Designing a nanobody against Alteromonas TusB

The site on TusB, a sulfurtransferase complex subunit from Alteromonas, posed a problem of mixed chemistry. Nonpolar side chains such as I32, I84, A91 and I92 shared the surface with serines, exposed backbone and the charges of E79, E88 and K95. A binder had to cover the greasy parts without burying polar groups and leaving them unpaired. All structures and binding effects described here were computed predictions, not measurements.

Target sequence: MLITISTPHLSATDKQFLTAAFEQTTSDIRVIFNGDGVYAPTLNGTFFDTLAHLEENESAQRFAYVSSDAVTRGACIPEHITPISYSEFAAISTKHKHWVSLS

Starting nanobody: EVQLVESGGGLVQPGGSLRLSCAASDYTFSTYSMGWYRQAPGKGREFVAAIFIDGETEYADSVKGRFTISRDNSKNTVYLQMNSLRAEDTAVYYCAATLFGDPWYHYWGQGTQVTVSS

Predicted starting complex, target first:
């Protein structure tokens, strides 16, 4: 399942959804921060750090961000989150049948 | 499966230049997005620059105008030209690779030390 986050803040319901999703389908959850959502991993850093540690492989990641969105905004992105291009974001989005947008 | 080897690090004076190289072992190099990250002692690894398969580049604000990332797909190599070096650029520099459309796994190099000191 692909989850896109385009808002800088997460509601308690959003956090409950993400936690439940990661607990139930740990190998198939992928998260992309885009637009204003590039602020979310820093603003909610403890929460996302907890989700990232559900995967014990330091090379494997469940989180990516659209690099141009972060650079344009001057957002500081935690090192465990991978930069992607906009064309890569589009390619990933067309690959997934199931995705959820948190905005 | 891709192996990355960085080179070109060293000691340089402030205002100096270095060119880092990262050689990749995979003949499908052109399918990888490439990047440079750096880590100073006691700090987390931070993004420096990326070059995507379409040739688009992105830079951290702290290095814009001073650093240039480039790639040569015929040599399976990515470069980082570092100009106007400052003491705060002192770090271990890591090459990184991810497959296009599959950013969920990083391939890391071993790192090369860059020290900017008078």
């Amino acid at each position: 399942m692909l989850i896109t986050i385009s808002t800088p803040h997460l509601s308690a319901t959003d956090k409950q959804f993400l936690t439940a999703a990661f607990e139930q389908t740990t190998s198939d959850i992928r998260v992309i921060f885009n637009g204003d959502g590039v602020y979310a991993p820093t603003l909610n850093g403890t929460f996302f750090d907890t989700l990232a540690h559900l995967e014990e492989n330091e090379s494997a990641q469940r989180f990516a961000y659209v690099s141009s969105d972060a650079v344009t905004r001057g957002a500081c992105i935690p090192e465990h989150i991978t930069p992607i291009s906009y064309s890569e974001f589009a390619a990933i989005s067309t690959k997934h049948k199931h995705w959820v947008s948190l905005s | 499966e891709v192996q990355l080897v960085e080179s070109g690090g060293g000691l340089v004076q402030p205002g100096g230049s270095l060119r880092l190289s990262c050689a990749a072992s995979d003949y499908t190099f052109s399918t990888y997005s490439m990047g440079w990250y750096r880590q100073a002692p006691g700090k987390g690894r931070e993004f420096v620059a990326a070059i995507f398969i379409d040739g688009e580049t992105e830079y951290a604000d702290s290095v814009k105008g001073r650093f240039t990332i480039s790639r040569d797909n015929s040599k399976n190599t990515v470069y980082l030209q570092m100009n106007s070096l400052r003491a705060e650029d002192t770090a271990v520099y890591y090459c990184a690779a991810t497959l296009f459309g599959d950013p969920w796994y990083h391939y890391w190099g071993q790192g090369t030390q860059v020290t900017v000191s008078s």

Residues are numbered sequentially along each chain, not by an antibody scheme, and mutations always refer to the binder. At the start, CDR3 supplied most of the contacts through F100, G101 and P103 to H106, with W104 lying against the target's R30, I32, Q61 to A64 and I92. CDR2 contributed F52 and E58, and the framework R45 and F47. Each design was made from, and compared with, the working design, meaning the best so far.

With E58A in place, predicted binding was stronger than for the starting nanobody. This CDR2 glutamate had rested against the target's S67 and S68 without a hydrogen bond, whereas alanine only grazed S67. Removing a carboxylate that was partly shielded from water and had no partner may have outweighed the lost contact. E58A was carried forward.

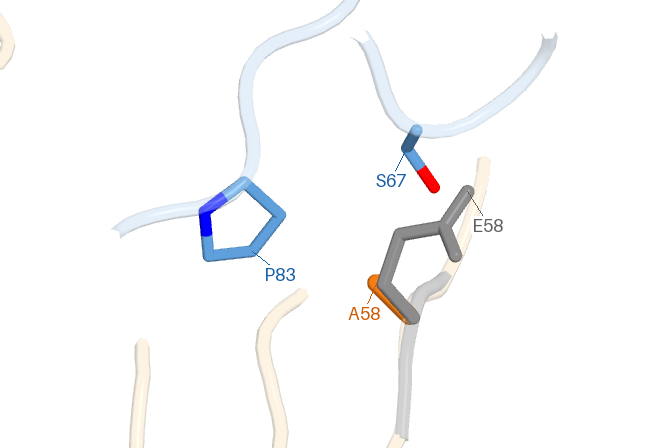
E58A near target S67 and P83, with the old binder laid onto the new pose, the old side chain in gray, the new one in orange and target residues in blue. Throughout, dashed lines are the polar contacts of just the one model drawn; the text counts only contacts that most of the models share.

Predicted affinity for the T98R variant went down. The CDR3 threonine had made no lasting contact, while arginine formed a salt bridge with target E88 and a hydrogen bond to the backbone of P83. Binder S33 also bonded to E88. However, G101 lost its backbone hydrogen bond to that glutamate, P103 left target I84, and W104 left I32. The new polar contacts apparently did not pay for the disturbance to the loop.

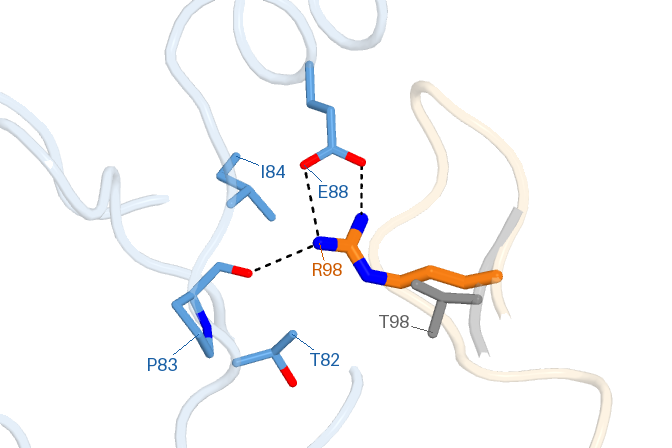
T98R with target T82, P83, I84 and E88.

F100Q was expected to lower affinity for the target. The phenylalanine had covered S87, E88 and A91 on a target helix; glutamine bonded to S87 and packed only against A91. Binder S33 gained a bond to E88, but G101 lost its own, and Y105 and H106 let go of target S59. A flexible amide seemed a poor substitute for a broad ring.

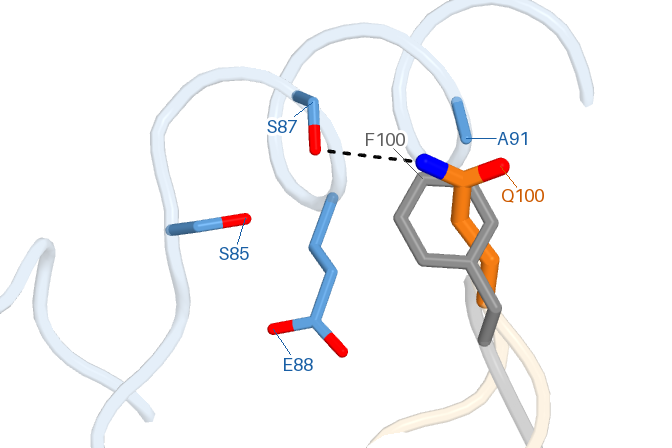
F100Q with target S85, S87, E88 and A91.

With the working design as the baseline, L99K+F100L lowered predicted affinity. Lysine, like the leucine before it, hardly reached target E88 and made no salt bridge. L100 kept contact with E88 and A91 but not S87. The bond from G101 to E88 and the packing of H106 against target T82 also disappeared. Either mutation could have been responsible.

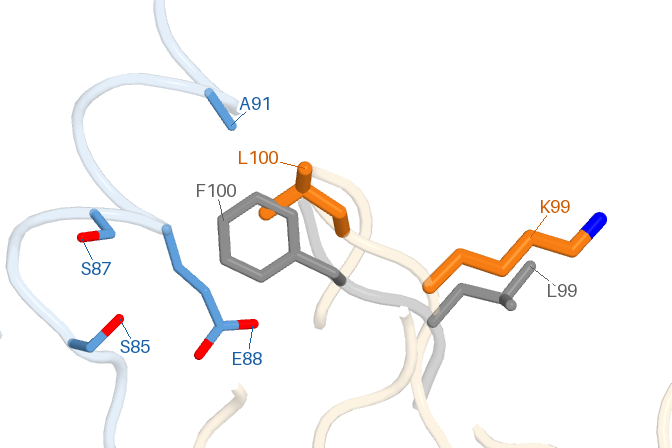
L99K+F100L with target S85, S87, E88 and A91.

For the E56Q+W104H variant, computed affinity declined sharply. No reliable pose emerged. In CDR2, E56 had only brushed the target's S67, S68 and S85, whereas W104 had packed against six residues and shared a backbone hydrogen bond with Q61. Trading that large indole for a smaller, more polar ring was the likelier cause, although it was not tested alone.

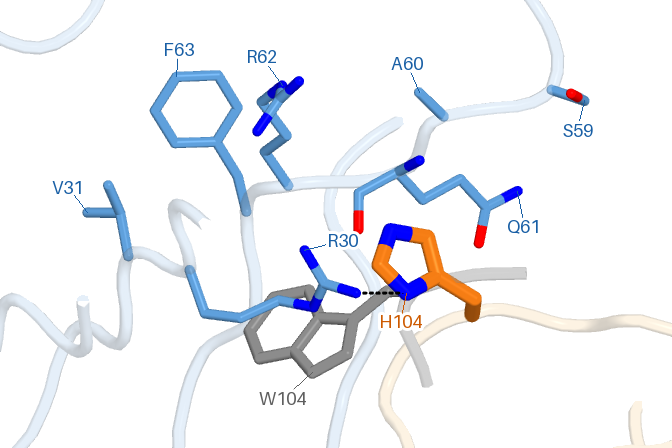
W104H with target R30, V31 and S59 to F63.

With E56D+G101S in place, modelled binding was weaker than for the working design. The shorter D56 made no lasting contact. S101 packed against target K95 and bonded to it through the backbone, replacing glycine's bond to E88. Meanwhile, binder H106 lost its backbone bond to S59 and its contact with Q61. The loop may have gained one attachment at the expense of others.

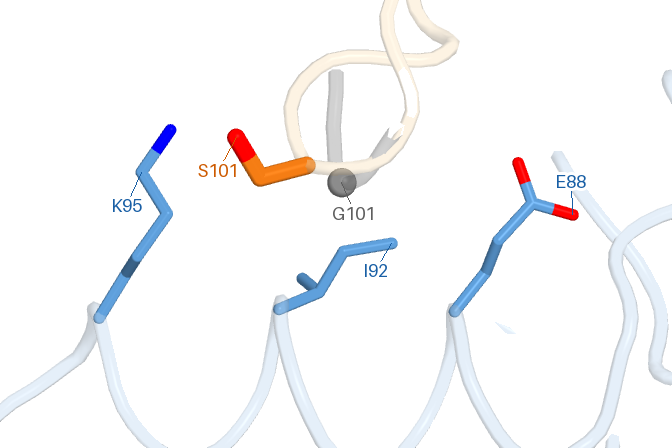
G101S with target E88, I92 and K95.

Predicted affinity for the S33M variant fell steeply. This CDR1 serine had made only glancing contact with target E88, and with methionine the complex could not be placed with confidence. A residue with few contacts can still have little room, and the long side chain may have crowded the neighborhood of E88.

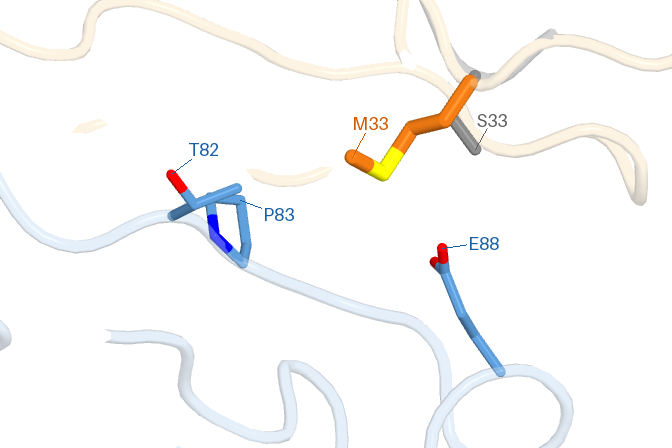
S33M laid onto the earlier design's pose, with target T82, P83 and E88.

F100I was expected to reduce affinity. Isoleucine retained only A91 of the ring's three target partners. As with glutamine, binder S33 bonded to E88, G101 ceased to, and Y105 and H106 released target S59. Since polar and aliphatic replacements had both fallen short, the ring's size and flat shape probably mattered beyond its hydrophobicity.

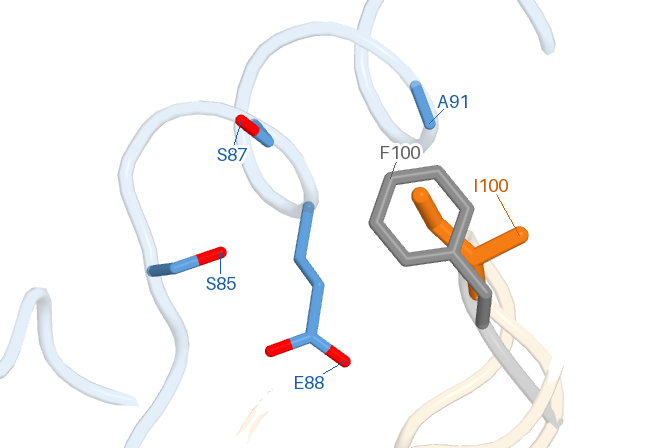
F100I with target S85, S87, E88 and A91.

Relative to the working design, G101M kept predicted affinity at about baseline. The backbone bond to target E88 was lost, but methionine lay against A91, I92 and K95. A flexible nonpolar chain suits such a helical surface, including the hydrocarbon stem of a lysine, and the new packing plausibly offset the missing bond. The working design kept glycine.

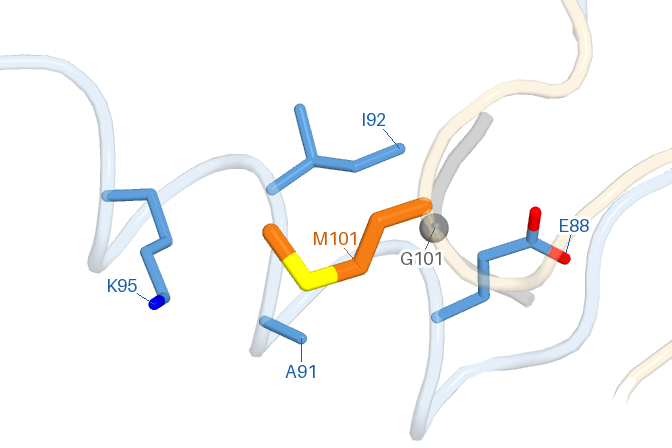
G101M with target E88, A91, I92 and K95.

For the F52W+H106L variant, computed affinity dropped substantially. F52 had covered the target's S67 and P83 to S85, while H106 had touched Q61 and T82 and made a backbone bond with S59. The variant had no dependable pose, so crowding by the larger tryptophan could not be distinguished from loss of the histidine's fit.

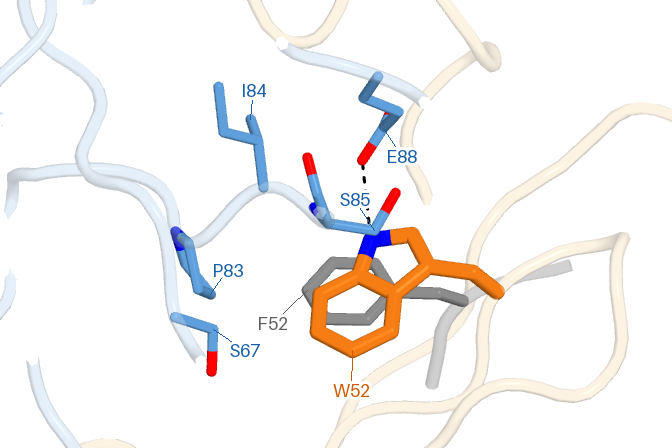
F52W with target S67, P83, I84, S85 and E88.

With G101I+Y105I in place, predicted binding was far weaker. Glycine had bonded to target E88 and tyrosine had rested on S59, but no trustworthy pose remained to show what replaced those contacts. Methionine had been tolerated at 101, so bulk alone was an unlikely explanation. Isoleucine's branching next to the backbone may have strained CDR3 at either position.

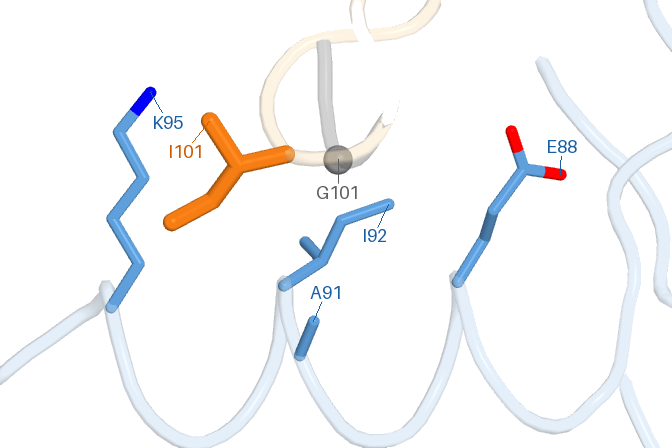
G101I with target E88, A91, I92 and K95.

Predicted affinity for the F52D variant went far down. Again the pose was uncertain, but this time a single mutation was responsible. Aspartate probably could not replace the ring's cover over the target's P83 and I84, and it would have brought a negative charge near E88.

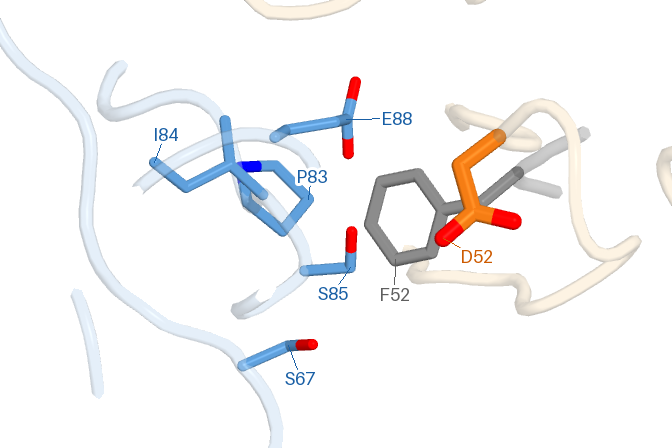
F52D with target S67, P83, I84, S85 and E88.

G101S+Y105M was expected to lower affinity greatly. S101 gave up the bond to target E88 and only skimmed A91, I92 and K95, while M105 lost tyrosine's contact with S59. Binder S33 gained a bond to E88. W104 left F63 and exchanged its backbone-to-backbone bond with Q61 for another bond to that backbone, and H106 released S59. Both designs that replaced Y105 had fared very poorly, hinting that it supported the loop, but both also changed G101.

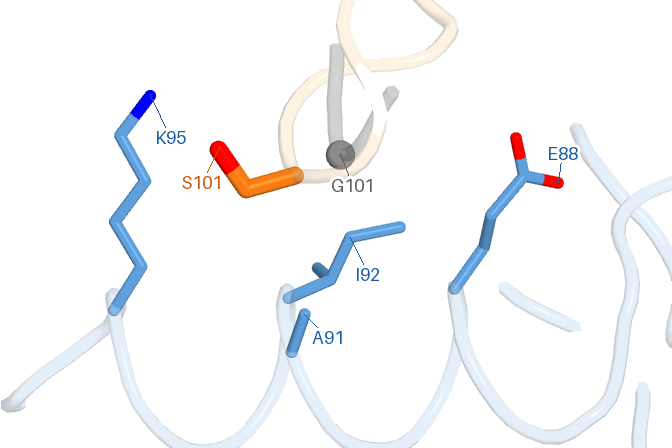
G101S with target E88, A91, I92 and K95.

Against the working design, F52Y+E56S lowered modelled affinity. Tyrosine bonded to the backbone of target P83 and stayed against I84 and S85, but no longer packed against S67 or P83. S56 kept only a faint contact with S85. The new hydrogen bond may not have repaid the lost packing, though the serine could also have contributed.

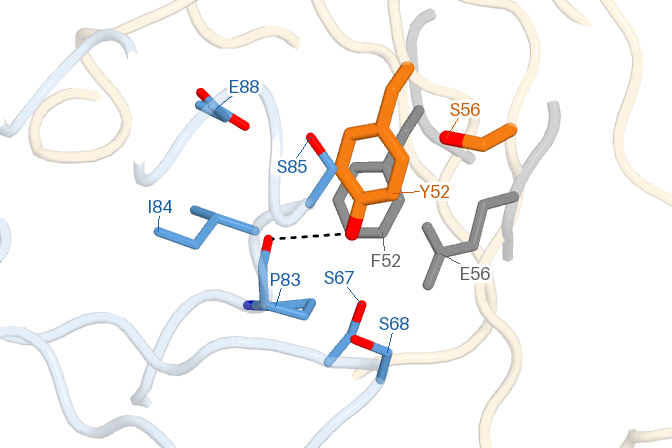
F52Y+E56S with target S67, S68, P83, I84, S85 and E88.

For the S33T variant, predicted affinity improved. Threonine, like serine, scarcely touched target E88, so the contacts did not explain the gain. It kept the hydroxyl and added just one methyl group, which may have steadied the binder locally in a space too small for methionine. S33T joined E58A in the working design.

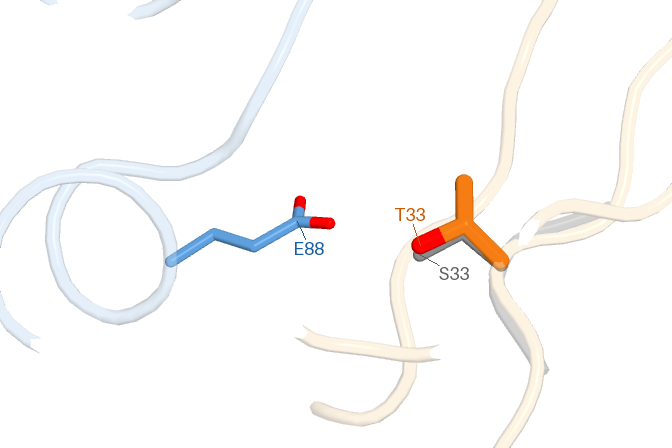
S33T with target E88.

With T98R added to this new working design, computed binding was much weaker. Arginine again reached target E88 and the backbone of P83, where threonine had made no lasting contact, and this time the pose shifted. Binder T33 bonded to E88 and W104 gained packing against Q61, but the same three contacts were lost: G101 to E88, P103 to I84 and W104 to I32. The repetition suggested that arginine here competed with the loop's existing fit.

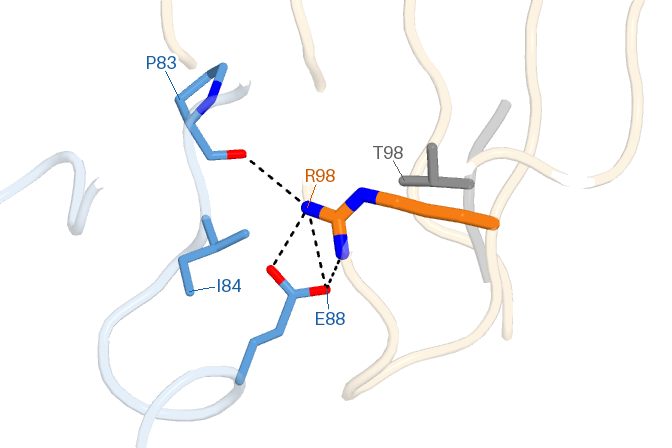
T98R with target P83, I84 and E88.

Predicted affinity for the G101E variant decreased. Glutamate lost the backbone bond to target E88 and only brushed I92 and K95, forming no salt bridge with the lysine. Further away, binder R45 lost a salt bridge with the target's E58, W108 lost a bond to that residue's backbone, and H106 left T82. Unlike methionine, glutamate seemed to offer little in exchange, and it may have been repelled by E88.

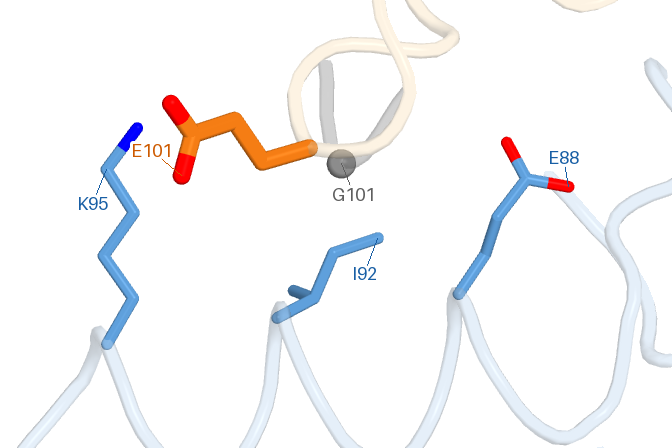
G101E with target E88, I92 and K95.

F52L+A58R was expected to weaken binding considerably. Leucine kept the target's P83 to S85 but lost S67. Arginine bonded to Y65 and S67, giving up the contact alanine had by then made with P83. Binder E56 and P103 gained contacts too, but in the framework E46 and F47 came away from target E79, and F47 from P83. The long arginine may have pushed that edge away, though its effect could not be separated from the loss of the ring.

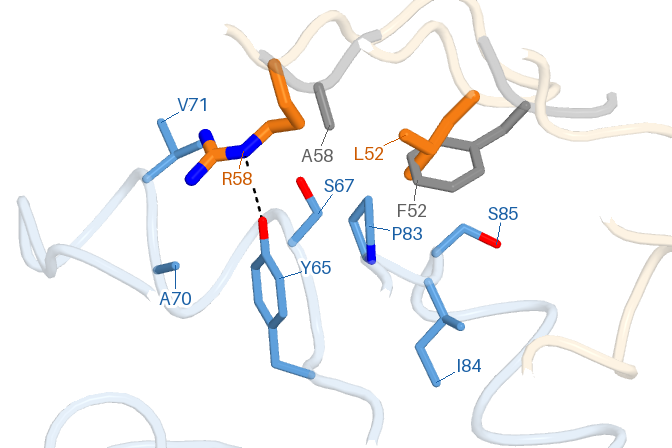
F52L+A58R with target Y65, S67, A70, V71 and P83 to S85.

With the working design as the baseline, A58N+D102R raised predicted affinity. In place of alanine's contact with target P83, asparagine bonded to S67 and packed against S67 and V71, a good match for a compact, neutral amide. In CDR3, R102 barely reached E88, just like the aspartate, though reversing the charge may have eased repulsion. Binder R45 moved its salt bridge from target E58 to E79, binder E46 drew away from the like charge of E79, and T98 gained contact with T82. Both mutations were kept, and neither could be credited alone.

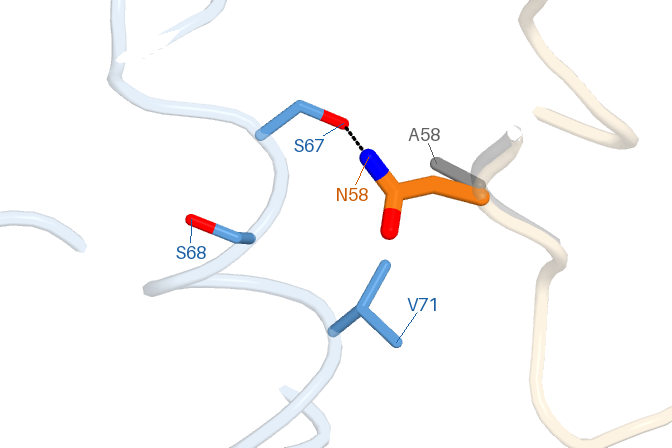
A58N with target S67, S68 and V71, with the old binder laid onto the new pose.

This design, S33T+E58N+D102R relative to the start, was the best overall. It had a confidently modelled interface and was predicted to bind far better than the starting nanobody.

Final nanobody: EVQLVESGGGLVQPGGSLRLSCAASDYTFSTYTMGWYRQAPGKGREFVAAIFIDGETNYADSVKGRFTISRDNSKNTVYLQMNSLRAEDTAVYYCAATLFGRPWYHYWGQGTQVTVSS

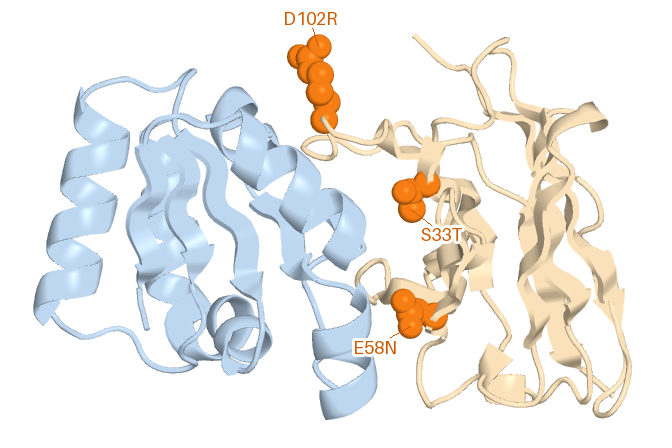
The whole final complex, with the target in pale blue, the binder in pale orange and side chains that differ from the start as orange spheres.

The predictions favored an interface carried by aromatic side chains: W104 across the target's R30, I32, Q61 to A64 and I92, F100 over E88 and A91, and F52 over S67 and P83 to S85. Every design that replaced one of them did worse, although only F100 and F52 were changed in isolation. Around them, the favored CDR3 kept backbone bonds from G101 to target E88 and from P103 to T82, with Y105 against Q61 and H106 against T82. Methionine was an acceptable alternative at 101.

At the margins, the predictions favored threonine at 33, a small neutral residue at 58, and a framework R45 paired with target E79. Asparagine at 58 did best, tested together with arginine at 102. They disfavored a long side chain at 33, arginine at 98, acidic residues at 52 or 101, and new hydrogen bonds or salt bridges that came at the cost of the existing packing.